User: The target is an HTH LytTR-type domain-containing protein from Hymenobacter, possibly a single domain of it, and the binder is a nanobody.

Target sequence: MRLAEVWLFEISGSYTQIYFDQHRPLIPRTLQHLEQRLDGRVFFRANRQQIINLNWVESIEPWFSNTLKIRLRGGPEVEVSRQQSGRFRELLSL

Starting nanobody: EVQLVESGGGLVQAGGSLRLSCVASGITFNLELAAWYRQPPGNERDWVATIFRDVPSSADSVKGRFTVSRDNAKNTLYLQMNSLEPEDTATYYCWDLVNDIWGQGTLVTVSS

The predicted pose of the binder on its target:
């Protein structure tokens, strides 16, 4: 499994589910742990439950209450929380 | 101060095409995340298209007909609008989501 092929990490009970191709393996690592180790310019913590790969973004639109709605290639829609939307905009600033 | 100015709107017959431009000024403009919205008469603003790092996306209602692009050297965002329908009549706005700045809008009227 190559990190470039991963488009989503998502909490699933006590585990984190990894999304790449049609595969959905579980790992015993928290999103906080992954966030500290992954390249933050590529992998972005969208909310408490999800880390997304920014290279797999299909669309972004503003959403309710200063949030963002992101659709990933592969299907899922992910809401960027209010707090994380501010951090996303900072990431994109010069 | 960053300013966004839309242009290219006007009156066009159904089936026609227009290209809208949005020019940024005030600083070196690199549109990492920018969007087009439209506001039909008497209605709320609707999302039309977004570009994120050269990855374009669009609303289902305009998919295949409208294409967003940008030219960073000219600090310009474009919206190519093909196969226009009367339902596309609206004021079109560009939005710099990074700086949260909107343009003043350009009116597009599509006649049957």
């Amino acid at each position: 499994m190559r990190l470039a092929e991963v488009w989503l990490f998502e909490i699933s009970g006590s585990y984190t589910q990894i999304y790449f191709d049609q595969h959905r393996p579980l790992i015993p690592r928290t999103l906080q742990h992954l966030e500290q180790r992954l390249d933050g310019r590529v992998f972005f913590r969208a909310n408490r439950q999800q880390i997304i790969n920014l290279n797999w973004v299909e669309s972004i639109e503003p959403w309710f209450s200063n949030t963002l709605k992101i659709r990933l290639r592969g299907g899922p829609e992910v809401e960027v929380s209010r707090q994380q939307s501010g951090r996303f905009r900072e990431l994109l600033s010069l | 101060e960053v300013q966004l100015v839309e242009s290219g709107g006007g009156l066009v017959q159904a089936g026609g095409s227009l290209r809208l431009s949005c020019v940024a000024s005030g600083i070196t403009f690199n549109l990492e995340l920018a969007a087009w919205y439209r506001q039909p008469p008497g209605n709320e603003r609707d999302w039309v298209a977004t570009i994120f790092r050269d990855v374009p996306s669009s609303a289902d209602s305009v998919k295949g007909r409208f294409t967003v692009s940008r030219d960073n050297a000219k600090n310009t965002l474009y919206l190519q609008m093909n196969s226009l329908e009367p339902e596309d009549t609206a004021t079109y706005y560009c939005w710099d989501l990074v700086n949260d700045i909107w343009g003043q809008g350009t009116l597009v009227t599509v006649s049957s």

What does the site look like?

Expert: It combines a strand, including target S59, I60 and P62, with a helix carrying F88, R89 and L92. Binder L33 and F52 meet hydrophobic side chains from both, while framework Y37 and W47 rest on the strand. All structures and binding effects here are computed; none of these nanobodies has been made or assayed.

User: Trial 1 changes the binder: E to I at position 32 in CDR1, and R to K at position 53 in CDR2. What happens?

Expert: The predicted effect is negative, so the start remains the current lead. Binder E32 lies against target L92, and R53 grazes target R41, L54 and L92. The variant cannot be placed reliably, leaving its contacts unknown.

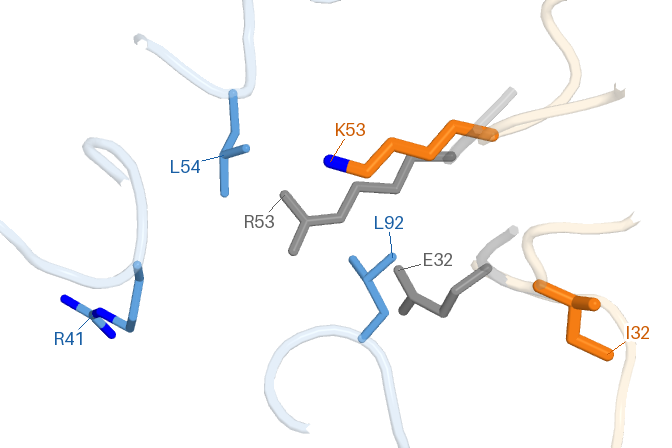
E to I at position 32 and R to K at position 53, old side chains gray and new orange, with target R41, L54 and L92 blue. Throughout, dashed lines are the polar contacts of just the one model drawn; the description keeps to bonds found in a majority of the models.

User: Trial 2 is in CDR3: L to E at position 97 and V to E at position 98.

Expert: This is far less likely to bind, by the model. Binder L97 hydrogen-bonds through its backbone to target R89, and V98 touches target L92. The new arrangement is uncertain, but two carboxylates probably suit this greasy surface poorly, despite the nearby arginine.

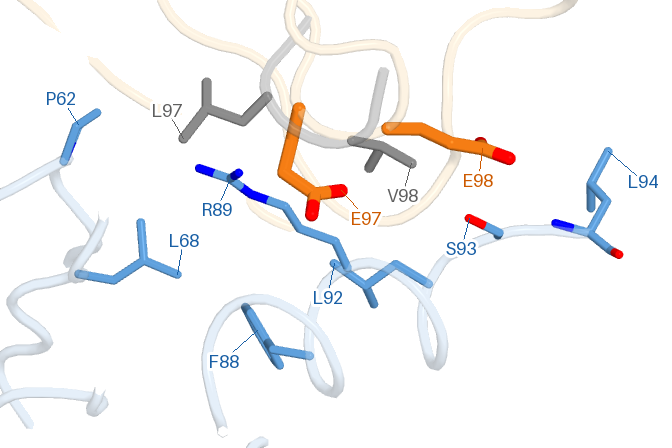
L to E at position 97 and V to E at position 98, overlaid on the earlier pose, with target F88, R89 and L92.

User: And trial 3, E to V at position 32 with W to P at position 95 in CDR3?

Expert: The calculation disfavors it. Binder E32 meets target L92 and W95 meets target P62; their replacements have no dependable placement. Proline might distort the base of CDR3.

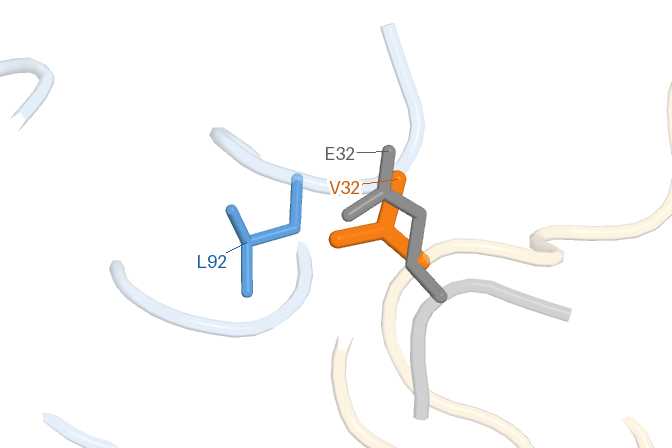
E to V at position 32, with target L92.

User: Trial 4 changes CDR2: T to L at position 50 and S to H at position 57.

Expert: The pair is computed to be unfavorable. Binder T50 touches target I60 and hydrogen-bonds to its backbone, while S57 sits against target S59. The new geometry is unresolved, but leucine lacks threonine's hydrogen-bonding hydroxyl, and both replacements could crowd the strand.

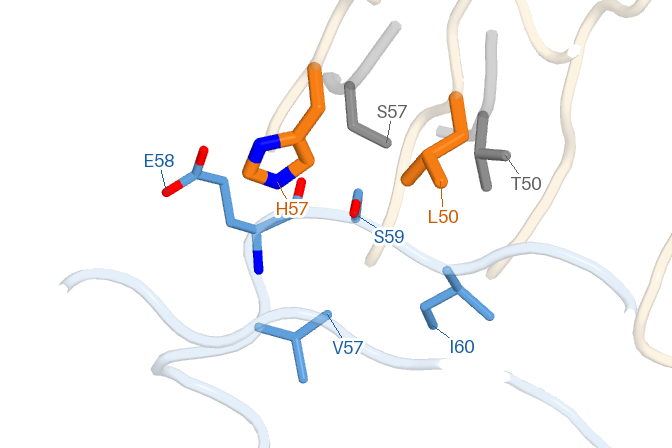
T to L at position 50 and S to H at position 57, with target S59 and I60.

User: What about trial 5, F to L at position 52 and V to P at position 55, both in CDR2?

Expert: The predicted effect is strongly negative. Binder F52 spans target L54, V57, I60, F88 and L92, whereas V55 only skims target V57 and E58. No trustworthy complex emerges. Leucine may underfill the ring's space, and proline may bend the loop.

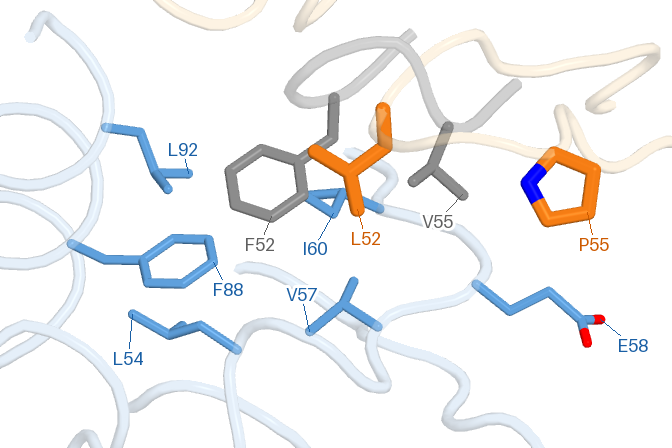
F to L at position 52 and V to P at position 55, with target V57, I60 and F88.

User: Trial 6 pairs E to F at position 32 with S to E at position 57.

Expert: It is heavily disfavored by the calculation. The original residues touch target L92 and S59 respectively, and the new contacts are unknown. Glutamate at 57 might be repelled by target E58.

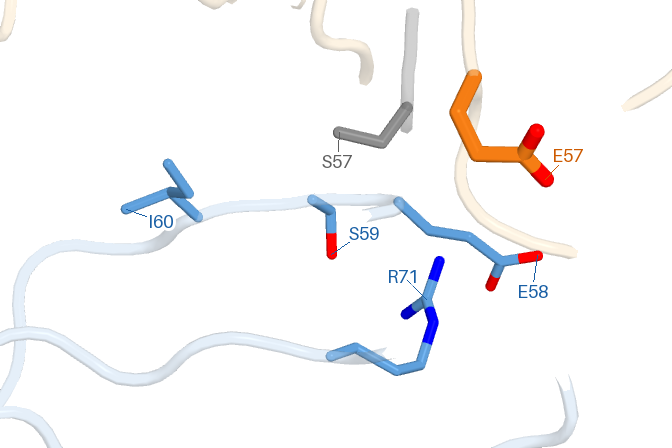
S to E at position 57, with target E58, S59, I60 and R71.

User: How does trial 7 fare, with T to S at position 50 and V to I at position 55?

Expert: By the model, it is less likely to bind, and its placement is unclear. Serine keeps the hydroxyl but drops a methyl that may help against target I60. Isoleucine adds bulk where valine brushes target V57 and E58, so either could be responsible.

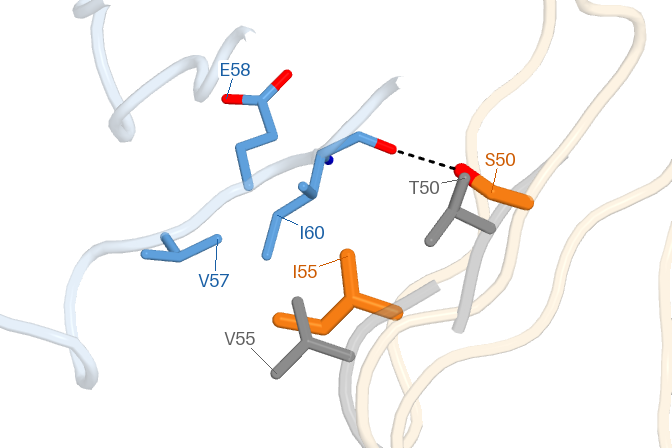
T to S at position 50 and V to I at position 55, with target V57, E58 and I60.

User: Trial 8 combines F to L at position 52 with L to R at position 97.

Expert: That is computed to be very unfavorable. Without a reliable structure, the reasons are inferred: the hydrophobic patch loses its aromatic partner, and a positive charge arrives where the binder backbone bonds to target R89.

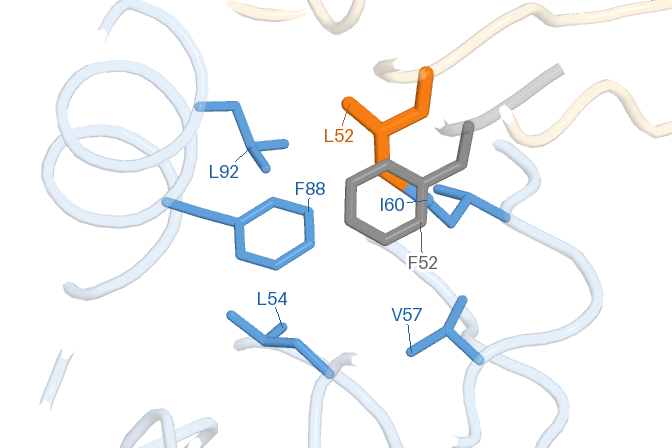
F to L at position 52, with target I60, F88 and L92.

User: And trial 9, R to Y at position 53 with V to Q at position 98?

Expert: The predicted effect is large and negative, so the start is still the current lead. Binder R53 meets the target only lightly, while V98 leans on target L92. Polar glutamine may suit that leucine poorly, though neither new side chain can be located confidently.

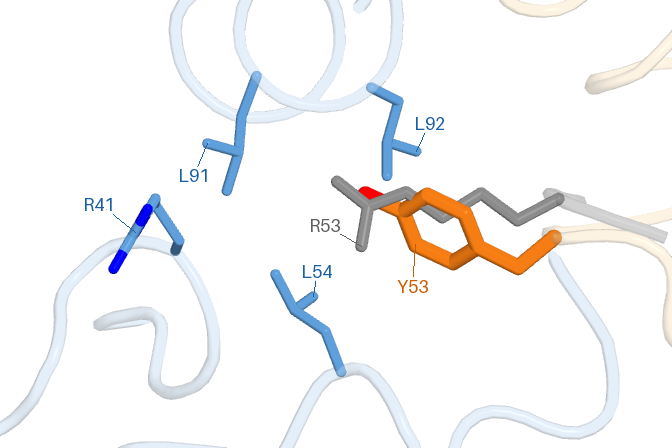
R to Y at position 53, with target R41, L54 and L92.

User: Trial 10 makes E to W at position 32 and W to V at position 95.

Expert: The calculation favors it, and both changes enter the current lead. Binder W32 keeps the contact with target L92, perhaps offering more nonpolar surface, while V95 gives up target P62. Elsewhere, binder V98 gains target R89 and F52 loses target L54. Neither change can take the credit alone.

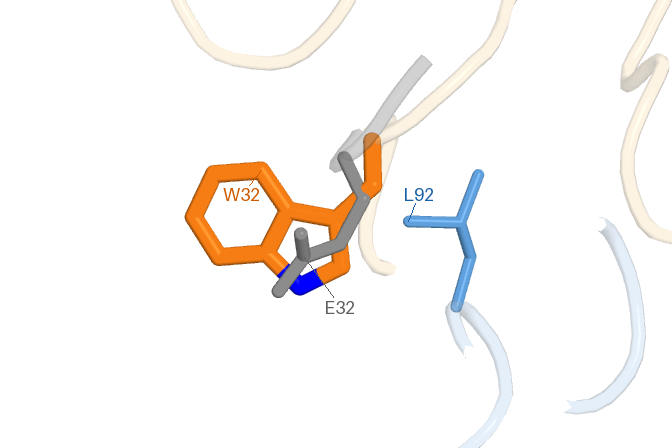
E to W at position 32, with target L92.

User: What of trial 11, N to W at position 30 and W to I at position 32, both in CDR1?

Expert: The predicted effect is about neutral, and neither is kept. Binder I32 still meets target L92, while W30 lacks N30's faint touch on target L92 and S93. Binder F29 gains target L94, possibly offsetting lost contacts from L33 to target I60 and V98 to target R89.

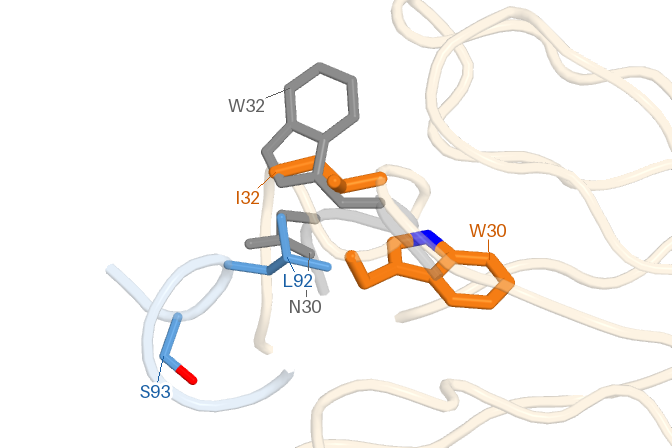
N to W at position 30 and W to I at position 32, with target L92 and S93.

User: Trial 12 brings F to V at position 52 and L to M at position 97.

Expert: Binding becomes far less likely, by the model. Valine is probably too short to cover target V57, I60, F88 and L92 as binder F52 does. The complex is too uncertain to tell whether M97 retains the backbone bond to target R89.

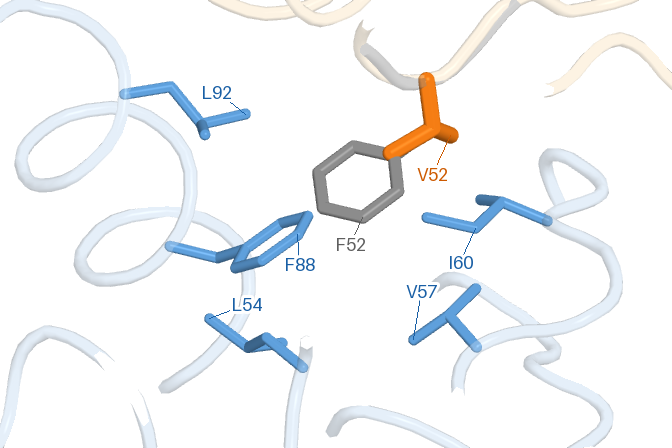
F to V at position 52, overlaid on the earlier pose, with target V57, I60 and F88.

User: And trial 13, F to L at position 52 with S to T at position 57?

Expert: This is strongly disfavored by the calculation, with no settled placement. In the current lead, binder S57 touches target S59 and hydrogen-bonds to the backbone of target I60. Threonine preserves a hydroxyl, so suspicion falls on losing the F52 ring from the hydrophobic patch, though that change is never isolated.

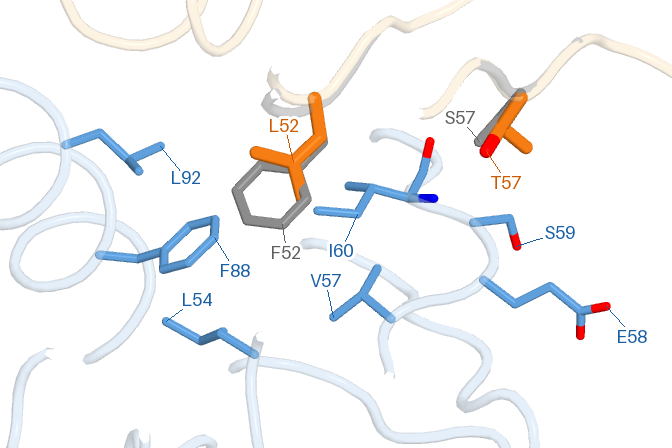
F to L at position 52 and S to T at position 57, overlaid on the earlier pose, with target S59, I60 and F88.

User: Trial 14 has L to F at position 31 in CDR1 and V to I at position 55.

Expert: It is computed to be roughly neutral, so the current lead stays. Neither residue at 31 steadily engages the target, and I55 meets target E58 as V55 does. Binder V98 loses target R89 at little apparent cost.

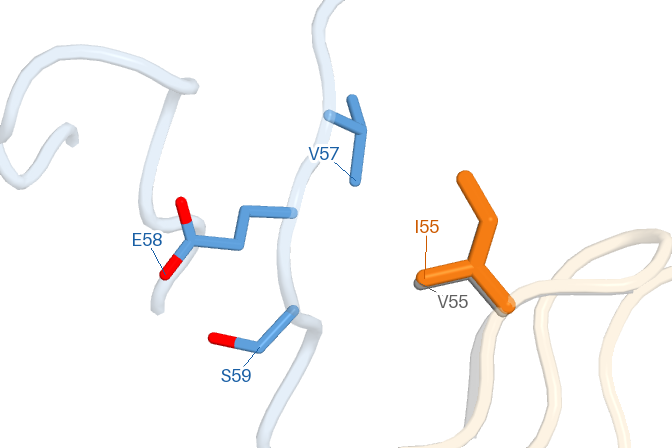
V to I at position 55, with target V57, E58 and S59.

User: What about trial 15, N to W at position 30 and L to Q at position 97?

Expert: The predicted effect is sharply negative. Binder N30 grazes target L92 and S93, and L97 bonds to target R89; the new contacts cannot be assigned. Since W30 appears tolerated in trial 11, polar glutamine is the likelier cause.

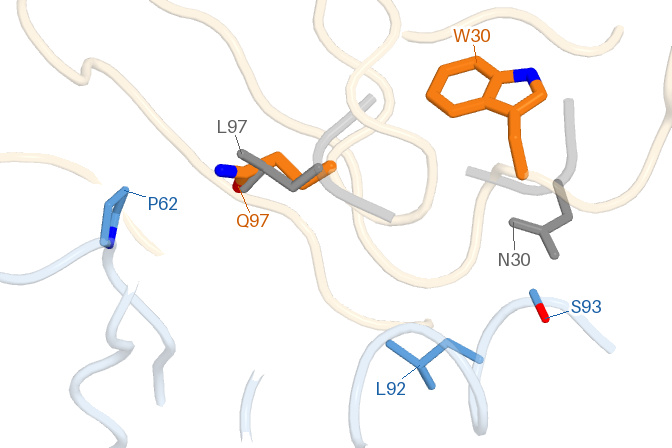
N to W at position 30 and L to Q at position 97, with target P62, L92 and S93.

User: Trial 16 makes W to E at position 32 and L to Y at position 97.

Expert: This design is more likely to bind, by the model, and becomes the current lead. Binder Y97 retains the backbone bond to target R89 and adds contacts with target P62 and L68. The restored E32 still meets target L92, while V98 loses target R89. The ring's reach plausibly explains the gain, although two changes come together.

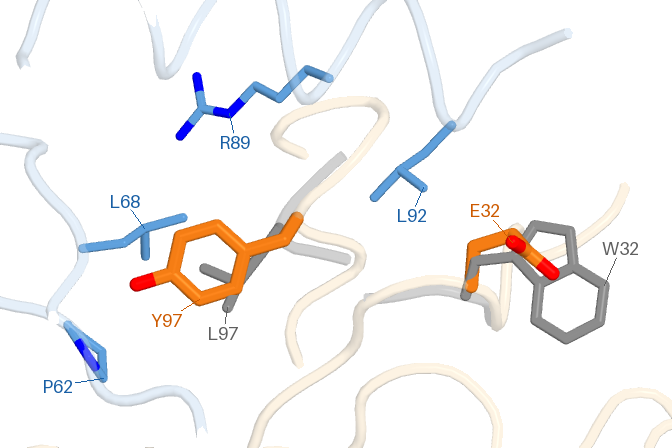
W to E at position 32 and L to Y at position 97, with target P62, L68, R89 and L92.

User: Trial 17 changes CDR3: V to W at position 95 and N to R at position 99.

Expert: The pair is computed to be favorable, and both join the current lead. Binder W95 brushes target R89, where V95 has no steady partner; neither residue at 99 has one. Binder Y97 now lies against target F88, R89 and L92, while L33 and F52 release target F88. Any benefit may be indirect, through the loop's shape.

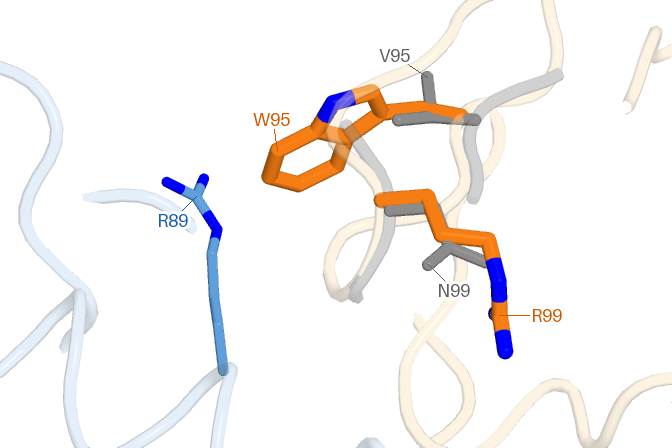
V to W at position 95 and N to R at position 99, with target R89.

User: And trial 18, W to D at position 95 with V to I at position 98?

Expert: The calculation strongly disfavors it, and neither is kept. Binder D95 loses the light touch on target R89, while I98 keeps target L92 and S93. Binder L33 and T50 no longer nestle against target I60, and target F88 passes from Y97 to F52. Replacing a large ring with a small charge may unsettle the binding face.

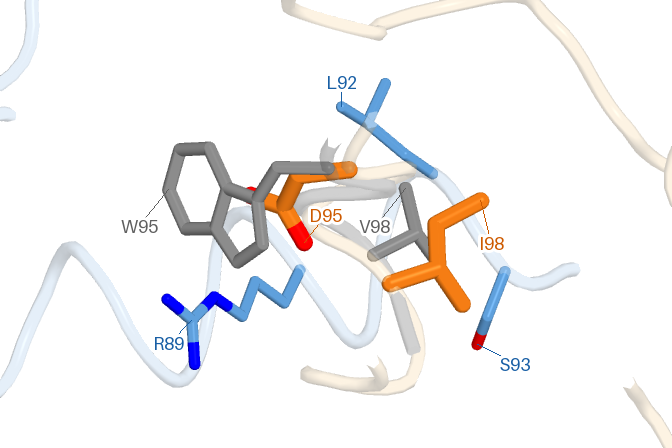
W to D at position 95 and V to I at position 98, with target R89, L92 and S93.

User: Which design is best overall?

Expert: The one from trial 17, which the model finds far more likely to bind than the start, with a confidently predicted interface. Positions 32 and 95 have reverted, leaving L to Y at position 97 and N to R at position 99.

Final sequence: EVQLVESGGGLVQAGGSLRLSCVASGITFNLELAAWYRQPPGNERDWVATIFRDVPSSADSVKGRFTVSRDNAKNTLYLQMNSLEPEDTATYYCWDYVRDIWGQGTLVTVSS

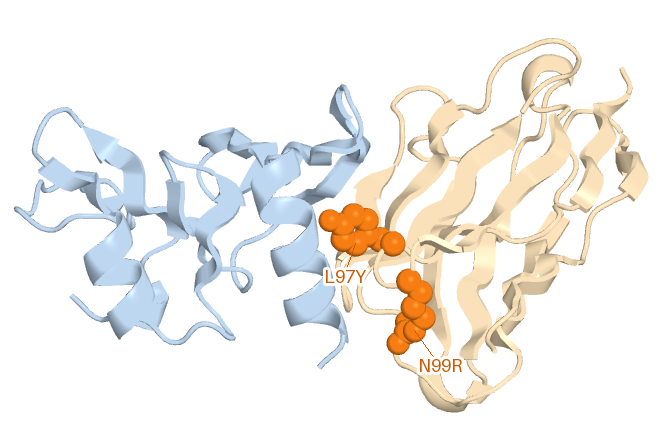
The final complex, target pale blue and binder pale orange, with the changed binder side chains Y97 and R99 as orange spheres.

User: What does this target want from a binder?

Expert: The predictions favor aromatic rings on its hydrophobic surface: binder F52 against target L54, V57, I60 and L92, and binder Y97 against target L68, F88, R89 and L92, with a backbone bond to R89. Nonpolar binder L33 and V98 support them. Along the strand, they favor small hydroxyl residues at binder 50 and 57, bonding to the backbone of target I60, with binder Y37 and W47 against target P62. Binder position 32 accepts E, W or I in some combinations, and contacts do not explain the role of R99.

Judging from paired changes, the predictions disfavor shrinking binder F52, placing charged residues or glutamine at 97 or 98, enlarging 50 and 57, and putting proline or aspartate at 95.